The target, a SnoaL-like domain-containing protein from Xanthobacteraceae: MDNATIISQLYESFARGDVTAVLERLDPAVEWFEAEGYPAVGGRHVGHAGVVEALSRVAADWDQLALIPDRFVAQDNCVIVLGVVSGSYRASRKSFRSRFAHEWLLRNGLVTLWRAHLDTALVREATTG

The starting binder, a nanobody (VHH): QVQLVETGGGLVQAGGSLRLSCAASGNGFVLYVMGWYRQAPGKQRELVAAITYDGDAKYADSVQGRFTISRDNAKNAVYLQMNSLTPEDTAVYFCNAAVGSRFTGSSSTQYWGQGTQVTVSS

Predicted starting complex, target first:
Amino acid sequence: MDNATIISQLYESFARGDVTAVLERLDPAVEWFEAEGYPAVGGRHVGHAGVVEALSRVAADWDQLALIPDRFVAQDNCVIVLGVVSGSYRASRKSFRSRFAHEWLLRNGLVTLWRAHLDTALVREATTG
Amino acid sequence: QVQLVETGGGLVQAGGSLRLSCAASGNGFVLYVMGWYRQAPGKQRELVAAITYDGDAKYADSVQGRFTISRDNAKNAVYLQMNSLTPEDTAVYFCNAAVGSRFTGSSSTQYWGQGTQVTVSS
Repeated sequence: MDNATIISQLYESFARGDVTAVLERLDPAVEWFEAEGYPAVGGRHVGHAGVVEALSRVAADWDQLALIPDRFVAQDNCVIVLGVVSGSYRASRKSFRSRFAHEWLLRNGLVTLWRAHLDTALVREATTG
Repeated sequence: QVQLVETGGGLVQAGGSLRLSCAASGNGFVLYVMGWYRQAPGKQRELVAAITYDGDAKYADSVQGRFTISRDNAKNAVYLQMNSLTPEDTAVYFCNAAVGSRFTGSSSTQYWGQGTQVTVSS
């Protein structure tokens, strides 16, 4: 299974909330980089525990998260994914919608790094109210 | 989102044992800190035990050594083994799932079951 197919299946797993399937594709020492300006979770998280903690914080703060990939660019051990992310902040009831870019690095079919880029100004504005 | 259903409550004599089960429906179970709370008539709901996805457990002082919380991430289930029960353990027991915190008591998004009655007779 090539790297682009692996990553495409990860987005399908995210869409159905299948975190166990996601973790199975992550190297035990995976580096997980939330966009630096993302409230509460911005920055580096390491390993399955780090990923679970970051995803748990996001699930606590945000409702109706949708992550819709629309382009995959694969080269060597890297897959770049472009798409749209949206969500509603539970406390304010405000929503955001931003294009994203995700960098995925793989080794032997396991993700060793994920890094997110998006418009964190739009995200932060949704938390105000 | 998660729905929680408790089973295993009932009537038991003092000194007896019960095992409560909580089935979680929906995906994302591994993200939750799972817990059991109880509420006796006229009292506030109190934490009994909580367990992280990787098995780190915390207990109320009143149940330490008598109750054991465990979870099965493959079955989306959490359990409470209750031994050496006394009438003071009589309460409605609620399953709880929380995100955004490693242990309960923080302002996190929480989901609750409907509860199961445990009655300990003398």

The site is largely helical. The binder's CDR1 lies against target R16, G17 and V19 and extends to V52, L55 and S56. CDR2 meets target A49 and V52, and CDR3 runs along the target helix bearing E53, S56 and A60. Numbering is sequential along each chain and follows no antibody scheme.

All structures and effects on binding described here are computed, not measured. Each round mutates the parent, meaning the best binder so far, and is judged against it.

## Round 1: T109→R

Binder T109, in CDR3, hydrogen-bonds to the backbone of target A60. The T109→R form is predicted to grip the target far more tightly and becomes the parent. The arginine gives up that bond but packs against target A60 and R90. Its longer reach may add enough contact to outweigh the proximity of two positive charges.

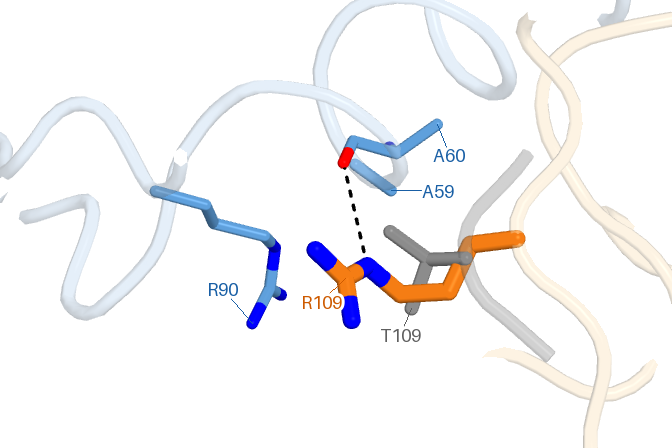
T109→R beside target A59, A60 and R90, with the old side chain gray, the new one orange and target residues blue. The close-ups each come from a single predicted structure, whose polar contacts are dashed; some don't hold up in repeat predictions, and the text doesn't count them.

## Round 2: N27→S

In CDR1, N27 hydrogen-bonds to the backbone of target R16 and rests on G17. With N27→S present, the modelled hold stays about the same, and the parent is kept. Serine retains only the G17 contact, while binder V30 gains one with target T20. The lost bond may be worth little, or the new contact may offset it.

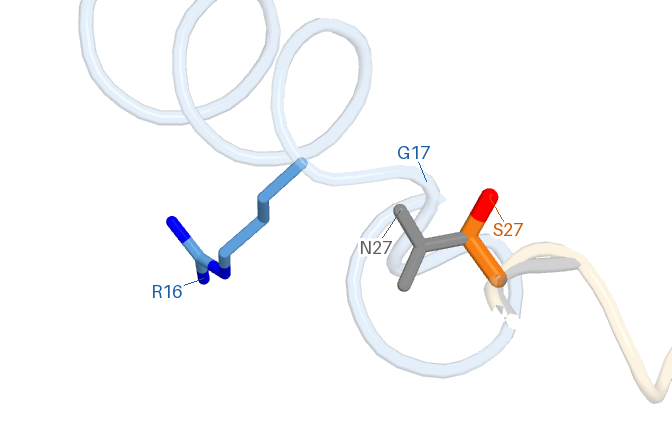
N27→S with target R16 and G17.

## Round 3: S107→G

The backbone of CDR3 residue S107 hydrogen-bonds to target R57. Applied to the parent, S107→G is computed to be roughly binding-neutral and is not adopted. Glycine loses the bond and only grazes target A60, suggesting that this link contributes little.

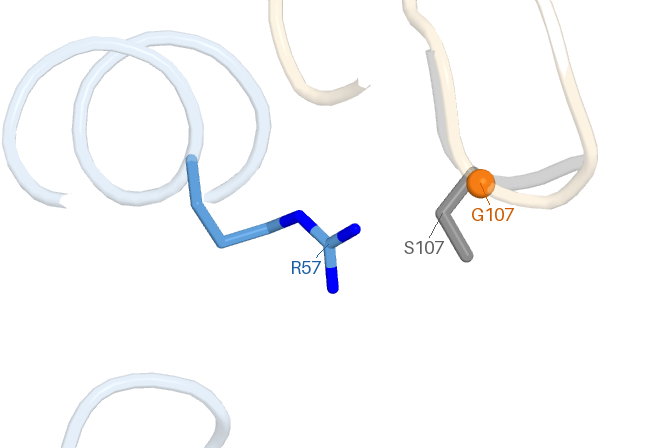
S107→G with target R57.

## Round 4: Y53→R

Y53, in CDR2, lies against target H48, A49 and V52 and hydrogen-bonds to the A49 backbone. The Y53→R form is predicted to grip far less tightly and is discarded. It cannot be placed reliably on the target, so its contacts are unknown. A flexible, charged side chain is probably a poor substitute for an aromatic ring on this mostly nonpolar patch.

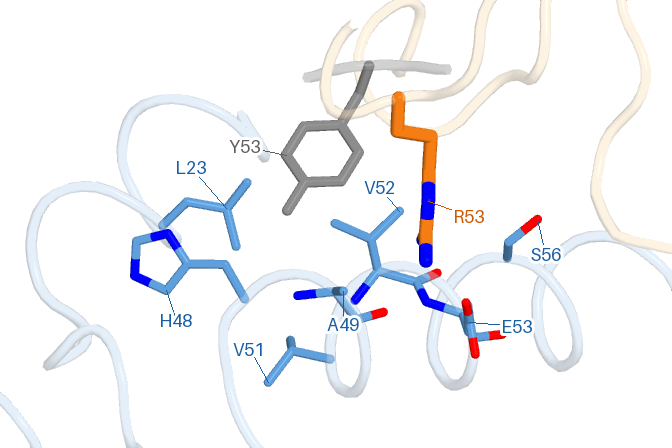
Y53→R superposed on the parent's pose, near target L23, H48, A49, V52 and E53.

## Round 5: S108→P and R109→A

In CDR3, S108 has no consistent target contact, whereas R109 leans on target A60 and R90. With both S108→P and R109→A, the hold is expected to loosen, so the parent stands. Proline meets target A60, but alanine scarcely reaches that residue and leaves R90 altogether. Losing the long arginine is a plausible cause, although the two mutations are not separated.

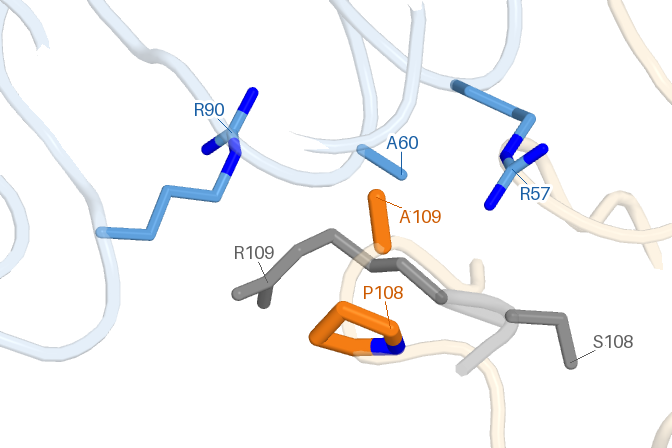
S108→P and R109→A with target R57, A60 and R90.

## Round 6: V30→F and S107→W

V30, in CDR1, touches target V19, and the backbone of binder S107 bonds to target R57. Together, V30→F and S107→W strongly disfavor predicted binding, and neither is kept. No dependable bound arrangement emerges. Either large ring might crowd the interface, but the loss cannot be assigned to one of them.

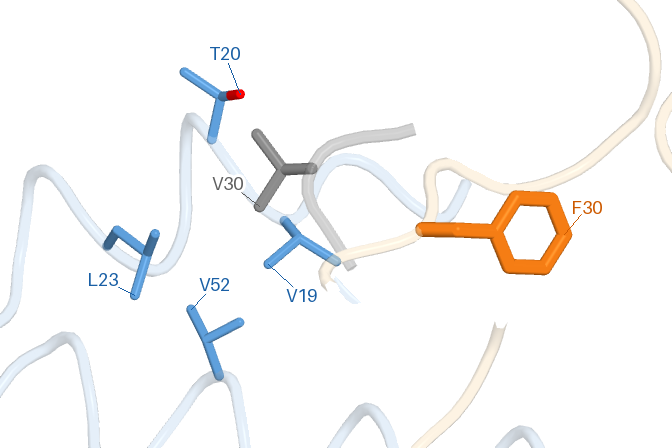
V30→F overlaid on the parent's pose, with target V19, T20, L23 and V52.

## Round 7: R109→M

Binder R109 contacts target A60 and sits close to the like-charged target R90. The R109→M form has a far weaker computed grip and is dropped. Its position on the target is uncertain. Methionine keeps much of the length and removes the charge, so reach alone seems insufficient, and arginine's polar tip may matter in a way the contacts do not reveal.

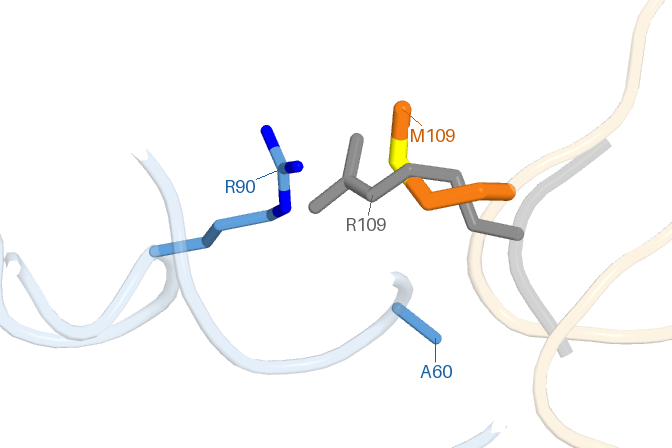
R109→M with target A60 and R90.

## Round 8: Y53→H and R102→Q

Binder Y53 covers target H48, A49 and V52, while R102, in CDR3, forms a salt bridge with target E53. When Y53→H and R102→Q are present, the modelled hold loosens greatly, and the parent remains. The complex is too uncertain for contacts to be read. Histidine offers a smaller, more polar ring and glutamine cannot form a salt bridge, so either change could be responsible.

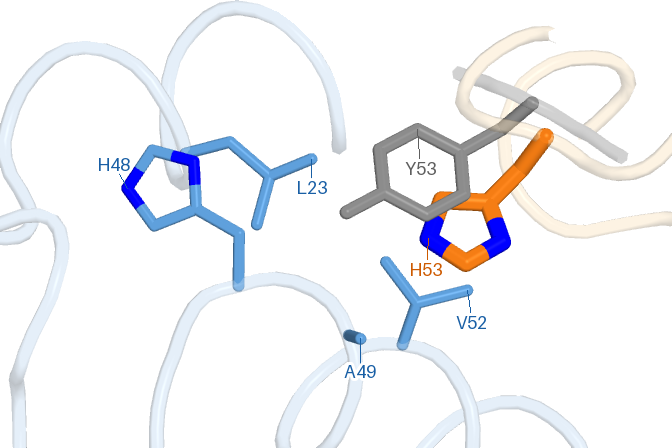
Y53→H laid onto the parent's pose, with target L23, H48, A49 and V52.

## Round 9: S101→A

S101, in CDR3, makes no lasting contact with the target. S101→A is essentially neutral for predicted binding and is not carried forward. Alanine likewise stays clear of the target, which probably explains the tolerance. A backbone-to-backbone hydrogen bond between binder G100 and target S56 disappears at no evident cost.

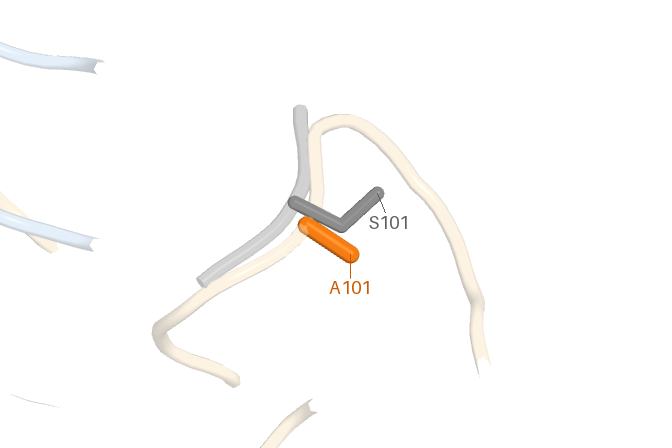
S101→A, with no target residue near enough to be drawn.

## Round 10: G28→S and G100→I

G28, in CDR1, shares a backbone-to-backbone hydrogen bond with target G17, and G100, in CDR3, bonds through its backbone to target S56 and R57. The form carrying G28→S and G100→I is predicted to grip far less tightly and is set aside. It has no well-defined placement. Adding side chains where backbones approach closely may disturb either loop, but the individual effects are unresolved.

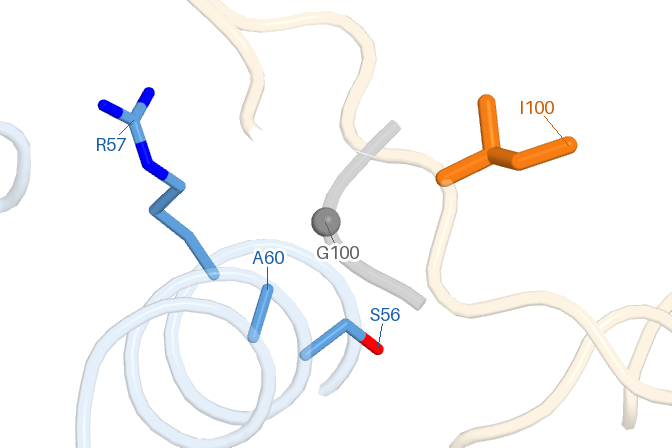
G100→I with target S56, R57 and A60.

## Round 11: G28→Y and G100→L

The same binder glycines, bonded to target G17 and to target S56 and R57 respectively, now receive G28→Y and G100→L. The hold is expected to loosen sharply, and the parent is retained. Tyrosine hydrogen-bonds to the backbone of target F14 and lies on G17 and V19, while leucine only brushes target S56, R57 and A60. The glycines' backbone bonds are gone, as is the salt bridge from binder R102 to target E53. These losses may outweigh the new packing, though neither mutation is tested alone.

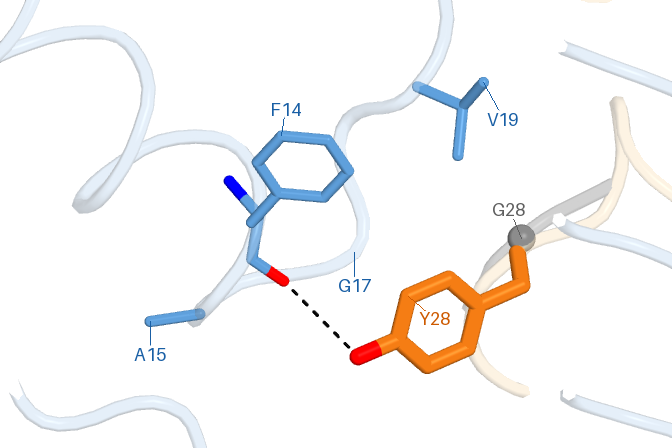
G28→Y with target F14, A15, G17 and V19.

## Round 12: G100→K

Binder G100, with its backbone bonds to target S56 and R57, now changes alone. G100→K disfavors computed binding and is rejected. Lysine makes only glancing contact with target S56, so the backbone bonds appear to be lost with nothing gained in return.

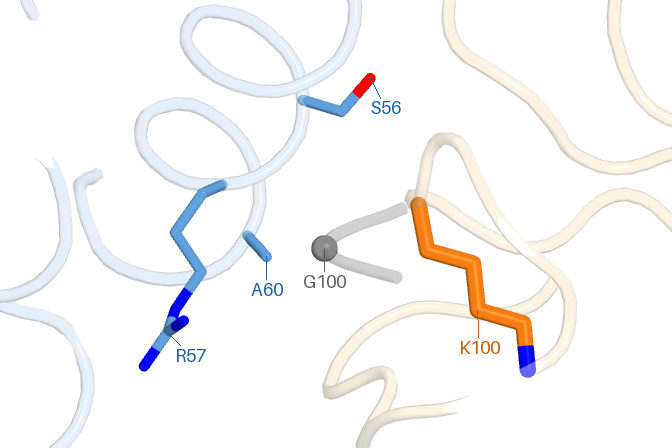
G100→K with target S56, R57 and A60.

## Round 13: L31→R

L31, in CDR1, nestles among target V19, V52, L55 and S56, and its backbone hydrogen-bonds to S56. The L31→R form grips far less tightly in the prediction and is not kept. No reliable binding geometry is found. The likely difficulty is fitting a long, charged side chain into a largely hydrophobic patch.

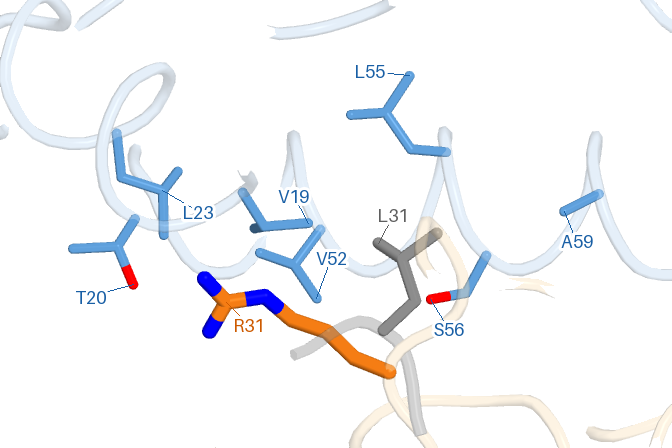
L31→R amid target V19, L23, V52, L55 and S56.

## Round 14: G100→R

In the parent, G100 still bonds through its backbone to target S56 and R57. With G100→R present, the predicted hold is about unchanged, and the parent stays. Like lysine, arginine only skims target S56, but here other contacts shift. Binder V30, V99 and S101 gain contacts with target T20, A59 and V52, respectively, while binder L31 leaves target V52 and binder R102 loses its salt bridge to target E53. The gains may balance the losses, so glycine is evidently not indispensable.

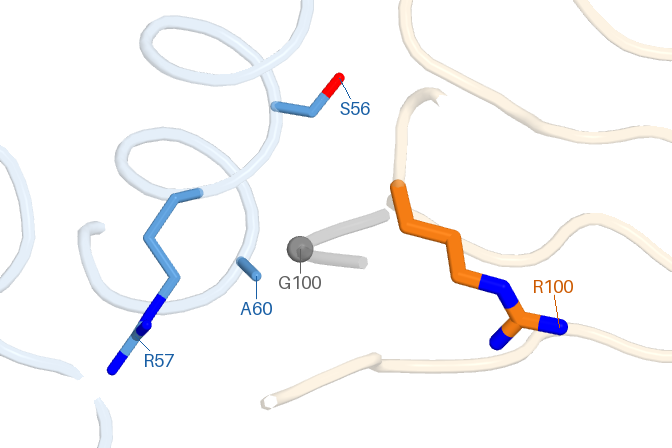
G100→R with target S56, R57 and A60.

## Round 15: L31→N

Binder L31 occupies the patch formed by target V19, V52, L55 and S56. Applied to the parent, L31→N heavily disfavors modelled binding and is discarded. Where this variant would sit is unclear. Asparagine is close to leucine in size but polar, so this result and that for arginine together suggest a need for hydrophobic character.

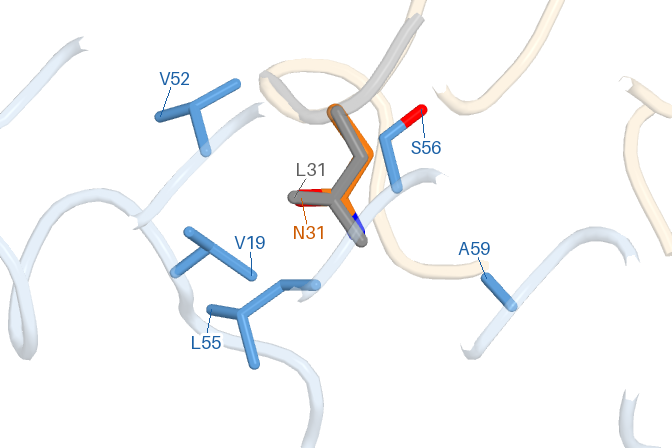
L31→N superposed on the parent's pose, with target V19, V52, L55, S56 and A59.

## Round 16: N27→K and G28→F

Binder N27 bonds to the backbone of target R16 and touches G17, and binder G28 pairs with the G17 backbone. The form with N27→K and G28→F is predicted to grip more tightly and becomes the parent. Lysine hydrogen-bonds to the backbone of target A15 and lies along R16 and G17. Phenylalanine preserves the backbone pairing and adds packing against target G17 and V19. Covering more surface while keeping that bond plausibly explains the gain, although neither mutation can be credited alone.

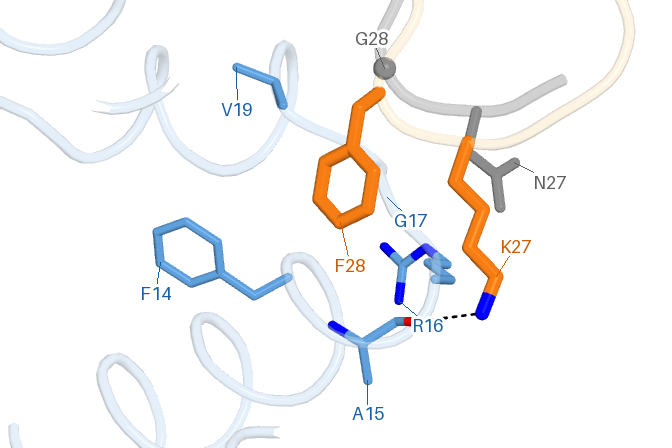
N27→K and G28→F with target F14, A15, R16, G17 and V19.

## Round 17: V99→L

V99, in CDR3, rests against target A60. Provided V99→L is present, the hold is expected to tighten, and this variant becomes the parent. Leucine spans target A59 as well as A60, and its extra reach probably suits these small nonpolar residues. Binder R109 also gains a hydrogen bond to the backbone of target A60, while binder G100 loses its bond to target R57.

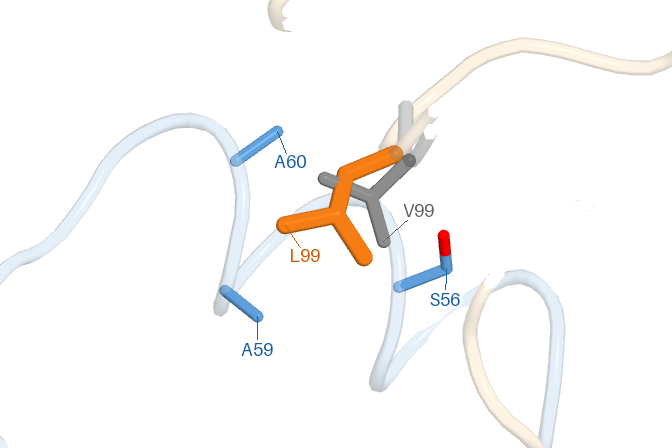
V99→L with target S56, A59 and A60.

## Round 18: V30→I and L99→Y

Binder V30 touches target V19, and binder L99 covers target A59 and A60. Applied together, V30→I and L99→Y strongly disfavor predicted binding, leaving the parent in place. Isoleucine adds contact with target T20, tyrosine adds target S56, and binder S101 now meets target V52 and hydrogen-bonds to E53. However, binder F28 loses its backbone bond to target G17, and binder L31 loses both its packing on target V19 and its bond to S56. Extra bulk at one or both positions may unseat CDR1, at a cost the new contacts do not repay.

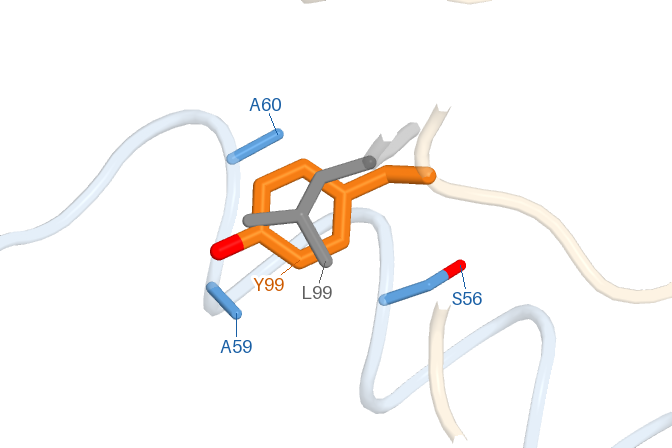
L99→Y with target S56, A59 and A60.

## Final design and target preferences

The best design is that of round 17, carrying N27→K, G28→F, V99→L and T109→R. It is predicted to bind far better than the starting nanobody, and its interface is modelled with confidence.

Its sequence: QVQLVETGGGLVQAGGSLRLSCAASGKFFVLYVMGWYRQAPGKQRELVAAITYDGDAKYADSVQGRFTISRDNAKNAVYLQMNSLTPEDTAVYFCNAALGSRFTGSSSRQYWGQGTQVTVSS

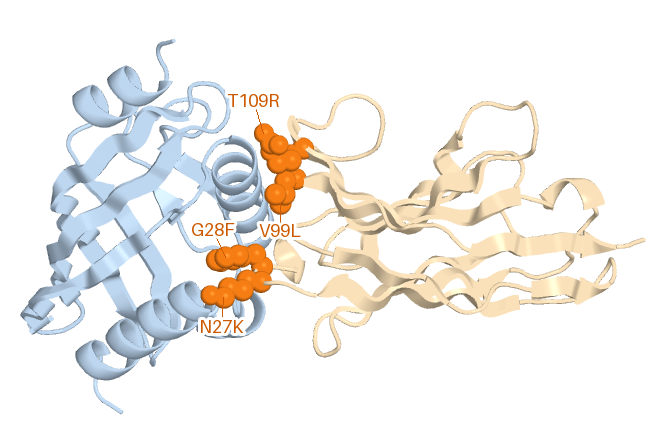
The whole final complex, with the target pale blue, the binder pale orange and side chains that differ from the start as orange spheres.

The predictions favor a binder that covers the nonpolar faces of the target helices. Binder L31 supplies an aliphatic side chain for target V19, V52 and L55, and binder Y53 an aromatic ring for target L23, H48, A49 and V52. Leucine at binder position 99 suits target A59 and A60, and binder V30 adds contact with target V19.

Around this core, the favored binder has arginine at 109, against target A60 and R90, the change with the largest predicted gain. It also has the K27 and F28 pair over target A15 to V19, with the backbone bond to G17 intact. It retains G100 against target S56 and the salt bridge from R102 to target E53, although round 14 suggests that other contacts can compensate for both.

The predictions argue against polar or charged residues at binder position 31, arginine at 53, methionine at 109 and lysine at 100. Small substitutions at 101 and 107 make little difference. Added bulk is favored where it extends packing while CDR1 stays seated, and appears best avoided where it costs that loop its backbone bonds and hydrophobic contacts.